# Designing a Minibinder Against NIF3

A leucine sits among glutamates and glutamines on one helical face of NIF3, a greasy side chain in polar surroundings. The target is this NGG1p interacting factor from Candidatus Lambdaproteobacteria, or possibly one domain of it, and the partner is a minibinder of 81 residues.

Target sequence: MVKLICYCPPEAEELILQTLGDLGVGQFGLYDHWSLSSEVTETFRPLEGANPSKGKLGRLSRVQSRRLEFQCAKADYLRLVEAIKQVHPYQTPAIEVWALLYP

Starting binder: GLSPAEERRARRQLFYRIMSRALRRMGPSSFSESLLEHLLSKAERNLAEADPEERPRLRAVVAELRRRLRIVRAEAARRAR

Predicted starting complex, target first:
């Protein structure tokens, strides 16, 4: 199993949850679409030449984002990462995949 | 593996499957204006690169995204008045 973590703006959360659930993420017993989520503050400073959708050039910016957590079989993560990229509003979304020692 | 062209086609097909399902299951109010603009831009790029057999279904996605964007923009304009 791997943990798949995606950071997104709040407006994209529902679409990402629906997308992954429809691909079989979060299936157990009589439930599907299971995920965990939390609110996070992303901090960054856009550099010269950036065209930021959020924040201002040269200023330390803070934006509220969602941290979405899923679990999936190791064989599936590339397919799921690609699915997120198809609907994520950012060109280079922050996505992490972590190997799980347990379960 | 796949050639670069085959990979691009596979990604377009994935985009279509995801959007087709999402647009059936999620109403217009589930999409912000900025998300719709992003998805429409991506759908238009996919349509421009599409093979002839892909075009009708991608046009349908573009048309529905444009329709939803008009609805959301009209609602935003009413609130601003």
């Amino acid at each position: 199993m791997v943990k798949l973590i995606c950071y997104c703006p709040p407006e994209a959360e529902e679409l990402i949850l629906q997308t992954l659930g429809d691909l079989g993420v979060g299936q157990f017993g009589l439930y599907d679409h299971w995920s965990l989520s939390s609110e996070v503050t992303e901090t960054f400073r856009p550099l010269e030449g950036a065209n930021p959708s959020k924040g201002k050039l040269g200023r330390l910016s803070r934006v509220q984002s969602r941290r979405l957590e899923f679990q999936c079989a190791k064989a599936d993560y590339l397919r799921l990462v690609e699915a997120i990229k198809q609907v994520h509003p950012y060109q280079t979304p922050a996505i992490e995949v972590w190997a799980l020692l347990y379960p | 593996g796949l050639s670069p062209a085959e990979e691009r086609r596979a990604r377009r097909q994935l985009f279509y499957r995801i959007m087709s399902r999402a647009l059936r299951r999620m109403g217009p109010s589930s999409f912000s204006e900025s998300l719709l603009e992003h998805l429409l831009s991506k759908a238009e790029r996919n349509l421009a690169e599409a093979d002839p057999e892909e075009r009708p279904r991608l046009r349908a996605v573009v048309a529905e995204l444009r329709r939803r964007l008009r609805i959301v923009r009209a609602e935003a304009a009413r609130r601003a008045r």

All structures and binding effects here come from computation, and none is an experimental observation.

The leucine is target L15. It shares a helical stretch with E11, E14, Q18, T19 and D22, while a second stretch carries E82, A83, Q86 and V87 and leads into a loop with H88 and P89. The binder meets this surface with two helices and the loop between them. Each variant is built on the baseline, the best design up to that point, and compared with it. Mutations always refer to the binder.

## 1. R11A/L35D

With R11A/L35D, computed binding goes down sharply. In the baseline, binder R11 on helix 1 lies against target E82, and binder L35 on helix 2 touches target P89. The variant has no reliable docked structure. Shortening the arginine and putting a charge beside a nonpolar proline could each be costly, but their effects cannot be separated. The starting design remains the baseline.

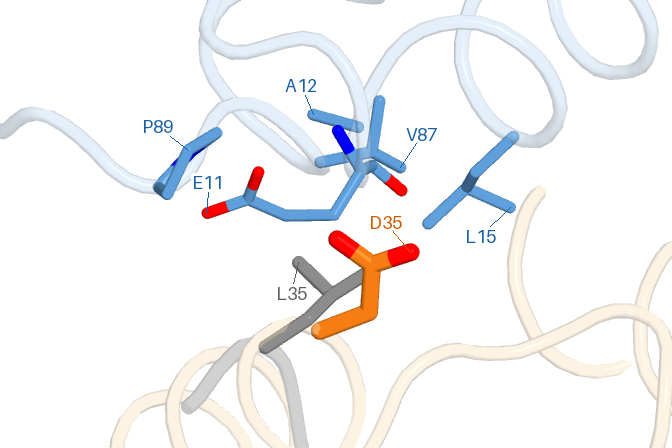
L35D near target E11, A12, L15, V87 and P89, with the old side chain in gray, the new one in orange and target residues in blue. These views use one predicted model apiece and draw its polar contacts as dashes; the text goes by what most predictions agree on, which may be fewer bonds.

## 2. F15T

F15T is predicted to impair binding severely and is dropped. Binder F15, on helix 1, rests against target Q86, and with threonine the complex can no longer be modelled with confidence. An aromatic ring offers a broad surface to a glutamine side chain, which a small, branched threonine probably cannot replace.

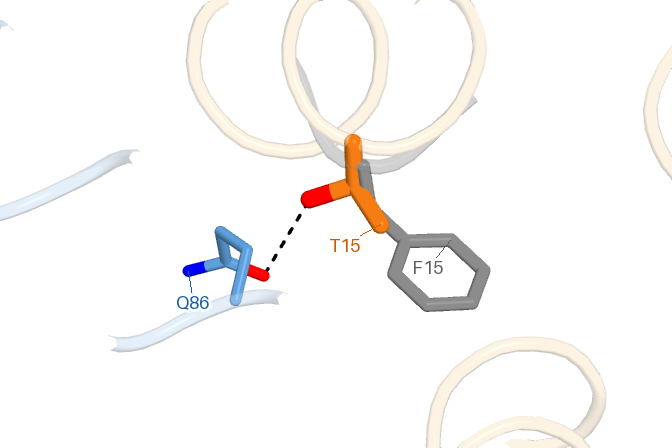
F15T beside target Q86.

## 3. L39M

L39M is predicted to diminish binding greatly, so leucine stays. From helix 2, binder L39 reaches the hydrophobic target residues L15 and V87. Methionine is also hydrophobic, yet its placement on the target is left uncertain. This suggests that the patch needs leucine's branched shape as well as its greasiness.

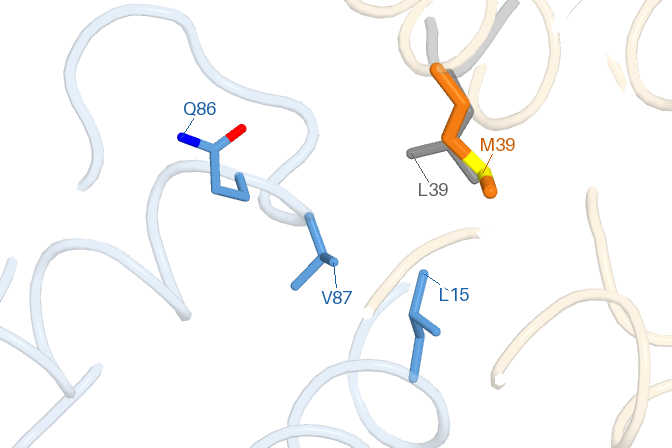
L39M with target L15, Q86 and V87.

## 4. F15K

Computed binding falls steeply with F15K, and the mutation is discarded. Lysine is long enough to reach target Q86 and might in principle pair with nearby E82, but no dependable binding arrangement emerges. Together with the threonine result, this points to a need for phenylalanine's bulky, nonpolar ring.

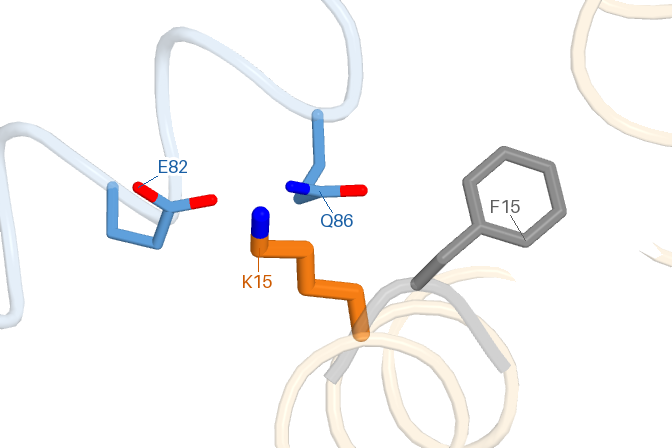
F15K, laid onto the earlier design's pose, near target E82 and Q86.

## 5. I18Y

I18Y is predicted to impair binding and is not kept. Binder I18, on helix 1, fits against target T19, A83 and Q86, bridging both helical stretches of the site. The tyrosine variant cannot be placed with confidence. Its larger ring and polar hydroxyl may be too much for a space that suits a compact aliphatic group.

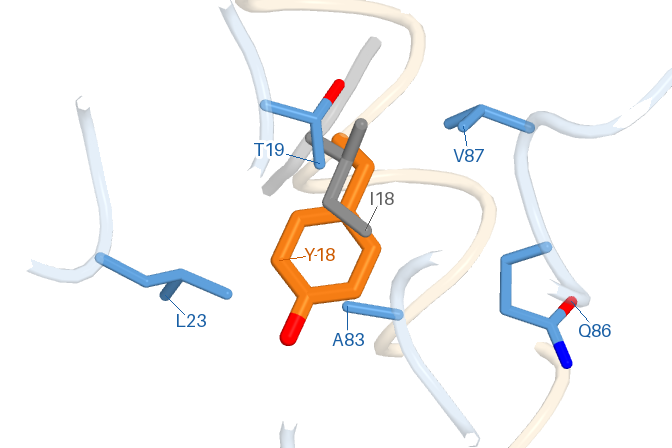
I18Y among target T19, L23, A83, Q86 and V87.

## 6. L14V

Under L14V, computed binding goes down, and the baseline is unchanged. Binder L14 extends from helix 1 across target E82, A83 and Q86. Valine leaves the docking uncertain, perhaps because it is too short to cover the same surface. Its branching next to the backbone also makes it a poorer helix former than leucine.

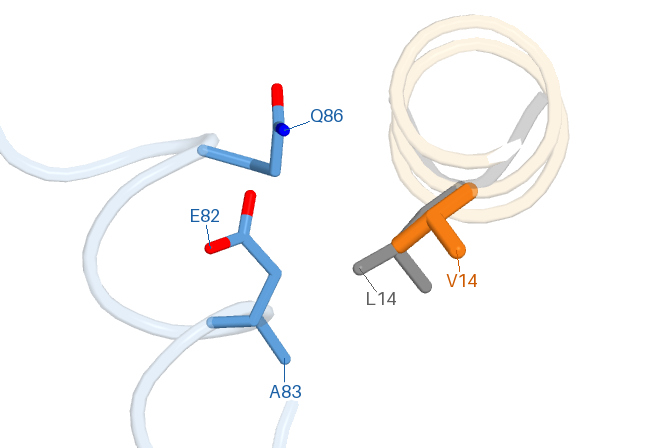
L14V facing target E82, A83 and Q86.

## 7. F15K/S32E

The pair F15K/S32E is predicted to diminish binding heavily and is set aside. Binder S32, in the loop, touches target E11, so glutamate could bring like charges together. However, the complex is too uncertain to show this, and F15K alone already causes a large predicted loss. S32E offers no evident rescue, and its own effect stays unknown.

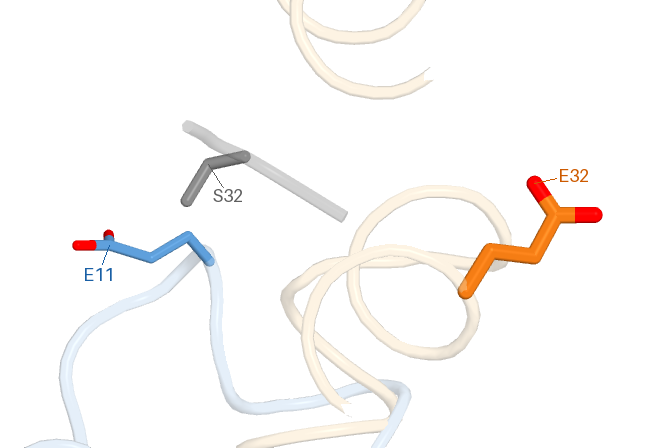
S32E, laid onto the earlier design's pose, next to target E11.

## 8. R11K

R11K is predicted to boost binding substantially and becomes the new baseline. Binder K11 lies against target E82 just as arginine does, keeping a positive charge near an acidic side chain. Lysine's slimmer tip may be easier to accommodate, but the unchanged contact does not explain so large a gain.

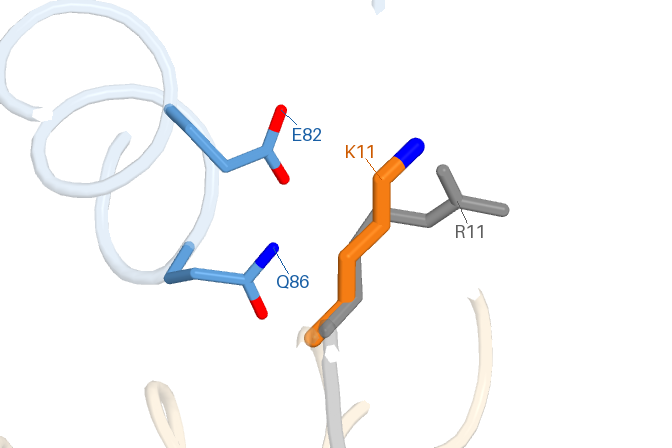
R11K near target E82 and Q86.

## 9. M19I

M19I sends computed binding far down, so methionine is retained. Binder position 19, on helix 1, only grazes target V87 with either side chain, and the variant even adds a contact between binder L35 and target L15. The contacts do not account for the loss. One possibility is that a branched residue disturbs the binder's own packing.

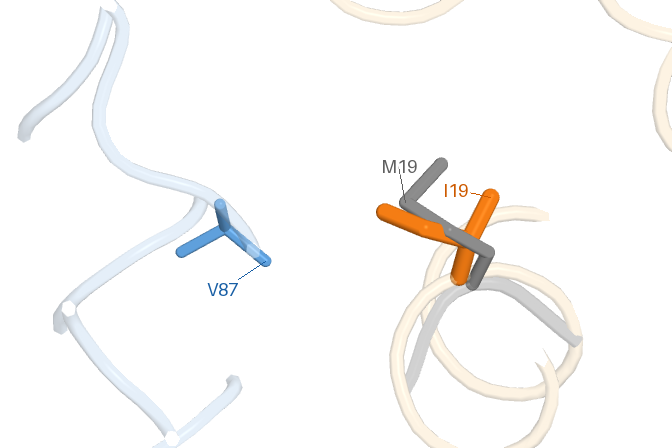
M19I near target V87.

## 10. F15E/R21F

F15E/R21F is predicted to impair binding markedly and is not adopted. In the current baseline, binder R21 on helix 1 forms a salt bridge with target D22, which phenylalanine cannot make. Meanwhile, glutamate replaces the ring that covers target Q86. Either change could explain why no trustworthy complex appears, although the result fits the earlier losses at binder position 15.

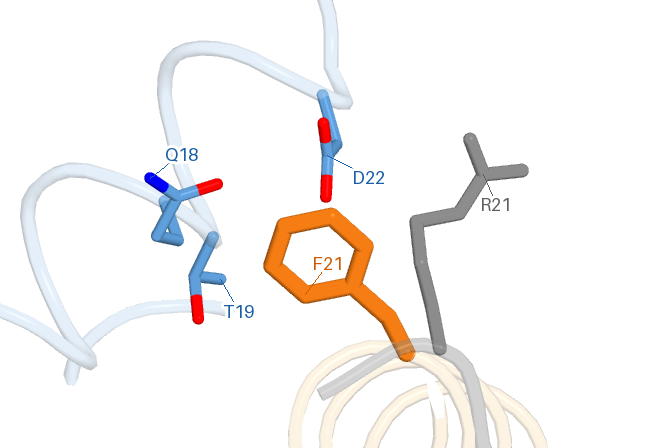
R21F, laid onto the earlier design's pose, with target Q18, T19 and D22.

## 11. A22Q/S34Y

Computed binding goes up with A22Q/S34Y, and both mutations enter the baseline. On helix 1, binder A22 only skims target L15, whereas glutamine lies against L15 and Q18 and hydrogen bonds to target D22. On helix 2, binder S34 hardly reaches target E11, whereas tyrosine meets target P89.

Elsewhere, binder R25 gains packing and a hydrogen bond with target Q18, while binder L14 loses target A83 and binder L39 loses target V87. The larger side chains plausibly fill unused space, but this comparison cannot divide the credit.

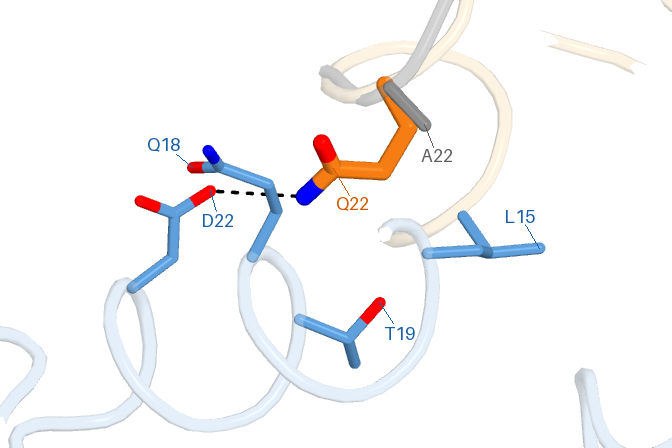
A22Q with target L15, Q18, T19 and D22.

## 12. K11R/R25P

K11R/R25P is predicted to diminish binding drastically and is rejected. Position 11 keeps touching target E82. Near the end of helix 1, binder R25 hydrogen bonds to target Q18 and forms a salt bridge with D22, while proline makes no lasting target contact. Neighboring binder M26 also loses target E14 and L15.

Proline lacks a backbone NH and may distort the approach to the loop. Still, K11R reverses a large predicted gain, so the loss cannot be assigned to proline alone.

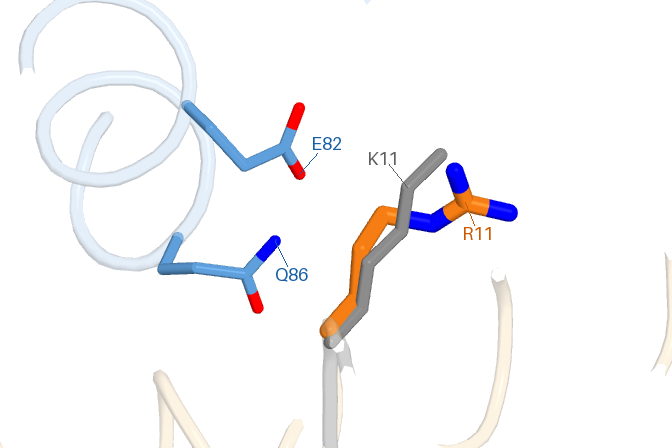
K11R near target E82 and Q86.

## 13. R25K

R25K is predicted to improve binding and is carried forward. Lysine preserves arginine's packing and hydrogen bond with target Q18, along with the salt bridge to target D22. It also lies against D22 and adds a hydrogen bond to target H33, in a loop. Its compact charged tip seems to fit this polar cluster better than arginine's broad one.

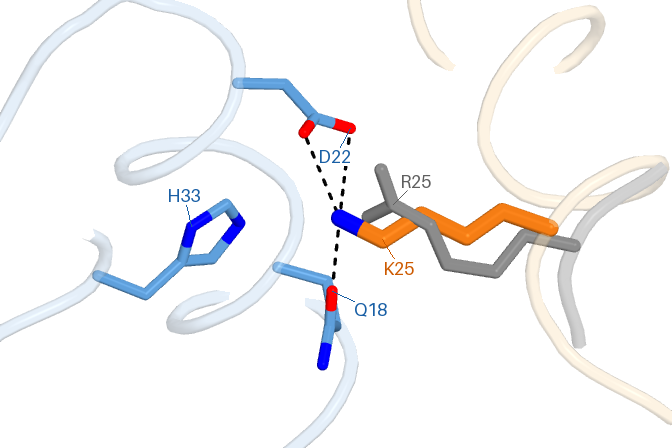
R25K among target Q18, D22 and H33.

## 14. R21W

With R21W, computed binding goes down, and arginine stays. Tryptophan still touches target D22 and donates a hydrogen bond to it, but the salt bridge disappears. Binder L35 picks up a contact with target A12. The likely lesson is that a neutral donor does not fully replace a positive charge beside this aspartate.

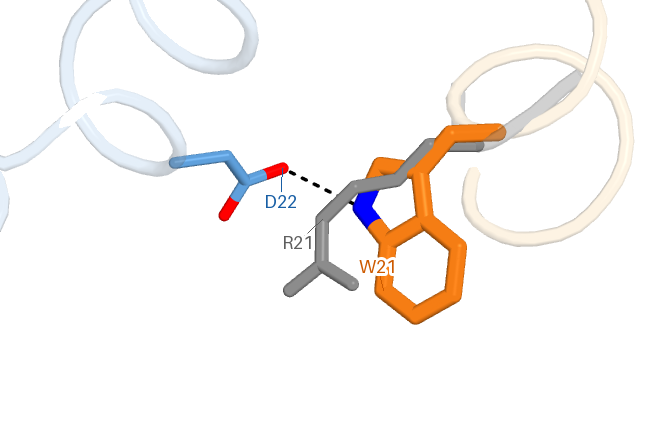
R21W beside target D22.

## 15. Q22I

Q22I leaves computed binding about the same, and the baseline keeps glutamine. Isoleucine maintains the packing on target L15 and Q18 but gives up the hydrogen bond to target D22. Binder I18 gains contact with target Q86, while binder F31 loses target L15. Filling the space at binder position 22 appears to matter more than the hydrogen bond.

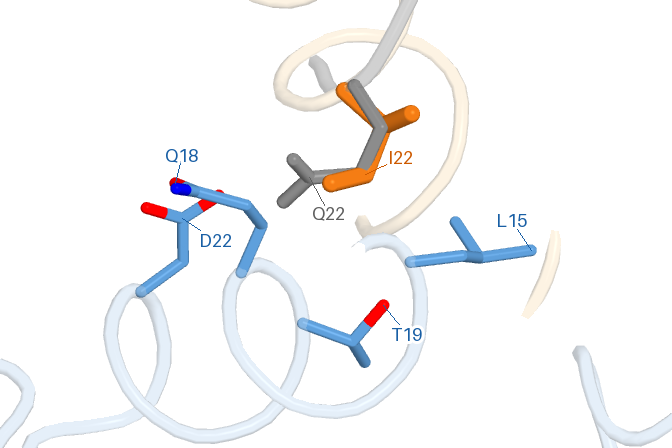
Q22I with target L15, Q18, T19 and D22.

## 16. L14A/K25R

A large drop in computed binding follows L14A/K25R, which is not retained. Binder L14 covers target E82 and Q86, but alanine only brushes Q86. Arginine at binder position 25 keeps the hydrogen bond to target Q18 and the salt bridge with D22, yet loses the packing on both and the bond to H33.

New contacts from binder L35 to target A12, binder H38 to the P89 backbone and binder L39 to V87 do not compensate. Both mutations probably contribute, given the separate results for L14V and R25K.

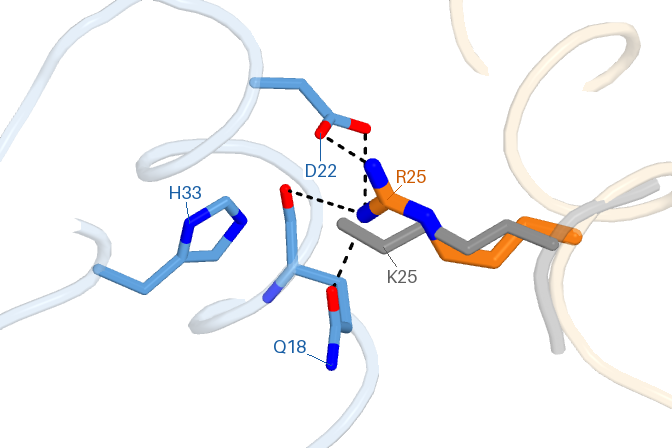
K25R among target Q18, D22 and H33.

## 17. L35K

L35K is predicted to impair binding strongly, so leucine remains. In this baseline, binder L35 sits against target L15, and the lysine variant finds no convincing placement. A charge is probably unwelcome on this hydrophobic patch, even with target E11 nearby. That reading also fits the loss with R11A/L35D, which introduces the opposite charge.

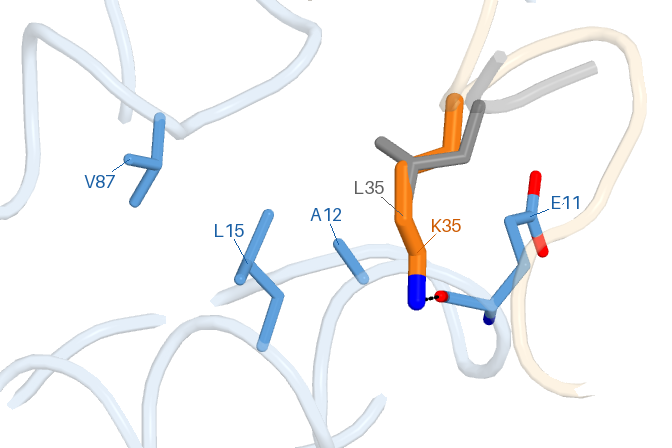
L35K near target E11, A12, L15 and V87.

## 18. L14Q/K25R

For L14Q/K25R, computed binding goes down by a wide margin, and the baseline holds. Glutamine at binder position 14 touches target A83 and Q86 in place of leucine's E82 and Q86. Arginine again keeps its links to target Q18 and D22 but misses H33. Binder M26 loses target Q18, while binder H38 gains a hydrogen bond to the target's P89 backbone.

Glutamine has reach but lacks leucine's nonpolar tip, which may matter. With K25R present, its share of the loss is uncertain.

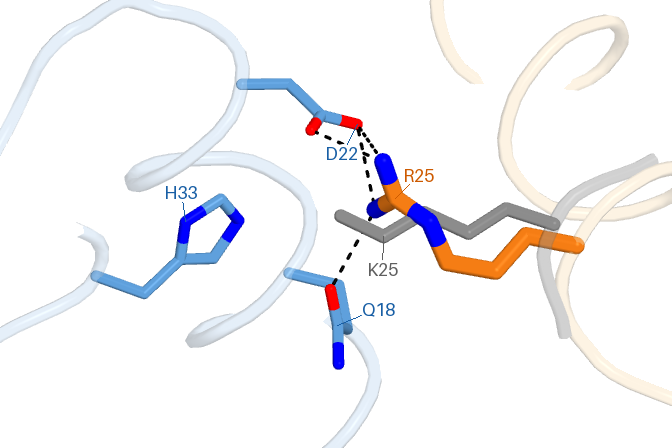
K25R next to target Q18, D22 and H33.

## 19. Y34G

Computed binding is essentially unchanged by Y34G, and tyrosine stays in the baseline. Binder Y34 here lies against target E11 and P89. Glycine has no steady contact with the target, and binder L35 also loses target L15. The ring therefore seems dispensable, hinting that A22Q supplies much of the predicted gain in variant 11, although A22Q is never tested alone.

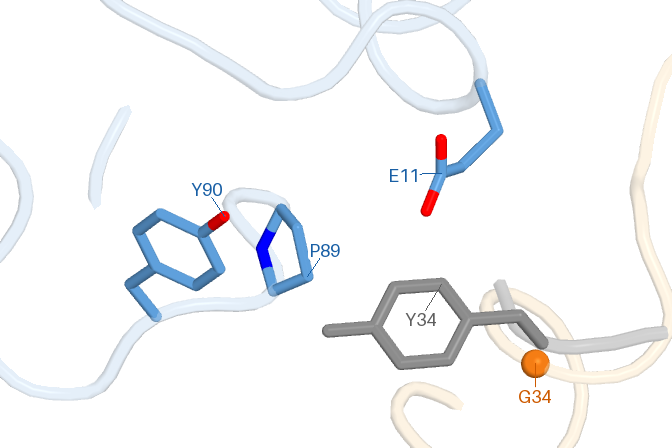
Y34G near target E11, P89 and Y90.

## The resulting design

The best design overall is variant 13, which carries R11K/A22Q/R25K/S34Y. Its predicted binding is much stronger than that of the starting design, and its interface is modelled with confidence.

Final binder: GLSPAEERRAKRQLFYRIMSRQLRKMGPSSFSEYLLEHLLSKAERNLAEADPEERPRLRAVVAELRRRLRIVRAEAARRAR

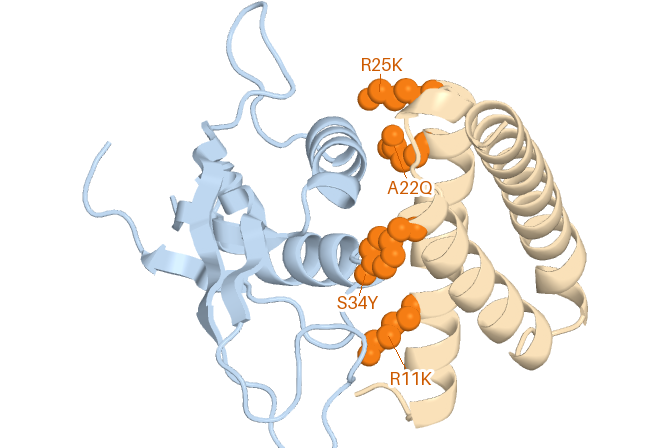
The whole final complex, with the target in pale blue, the binder in pale orange and the side chains that differ from the start as orange spheres.

## What this target wants from a binder

The predictions favor closely fitted hydrophobic side chains. Binder L14 and F15 cover target Q86, I18 meets T19 and A83, and L35 and L39 lie against target L15. Methionine is preferred over isoleucine at binder position 19, despite little direct contact. Binder M26, F31, H38 and K42 also touch the target, but their preferences are untested.

Beside the acidic residues, the predictions favor positive charge: lysine at binder position 11 near target E82, arginine at 21 against D22, and lysine at 25 among Q18, D22 and H33. Binder position 22 accepts glutamine or isoleucine against target L15 and Q18, and position 34 tolerates tyrosine or glycine.

The predictions argue against small or charged residues at binder position 15, charge at 35, tyrosine at 18, a shorter side chain at 14 and loss of the charge at 21. Proline at 25 is also suspect. Even conservative swaps such as L39M, M19I and lysine back to arginine are disfavored, so shape appears to matter here alongside chemical class.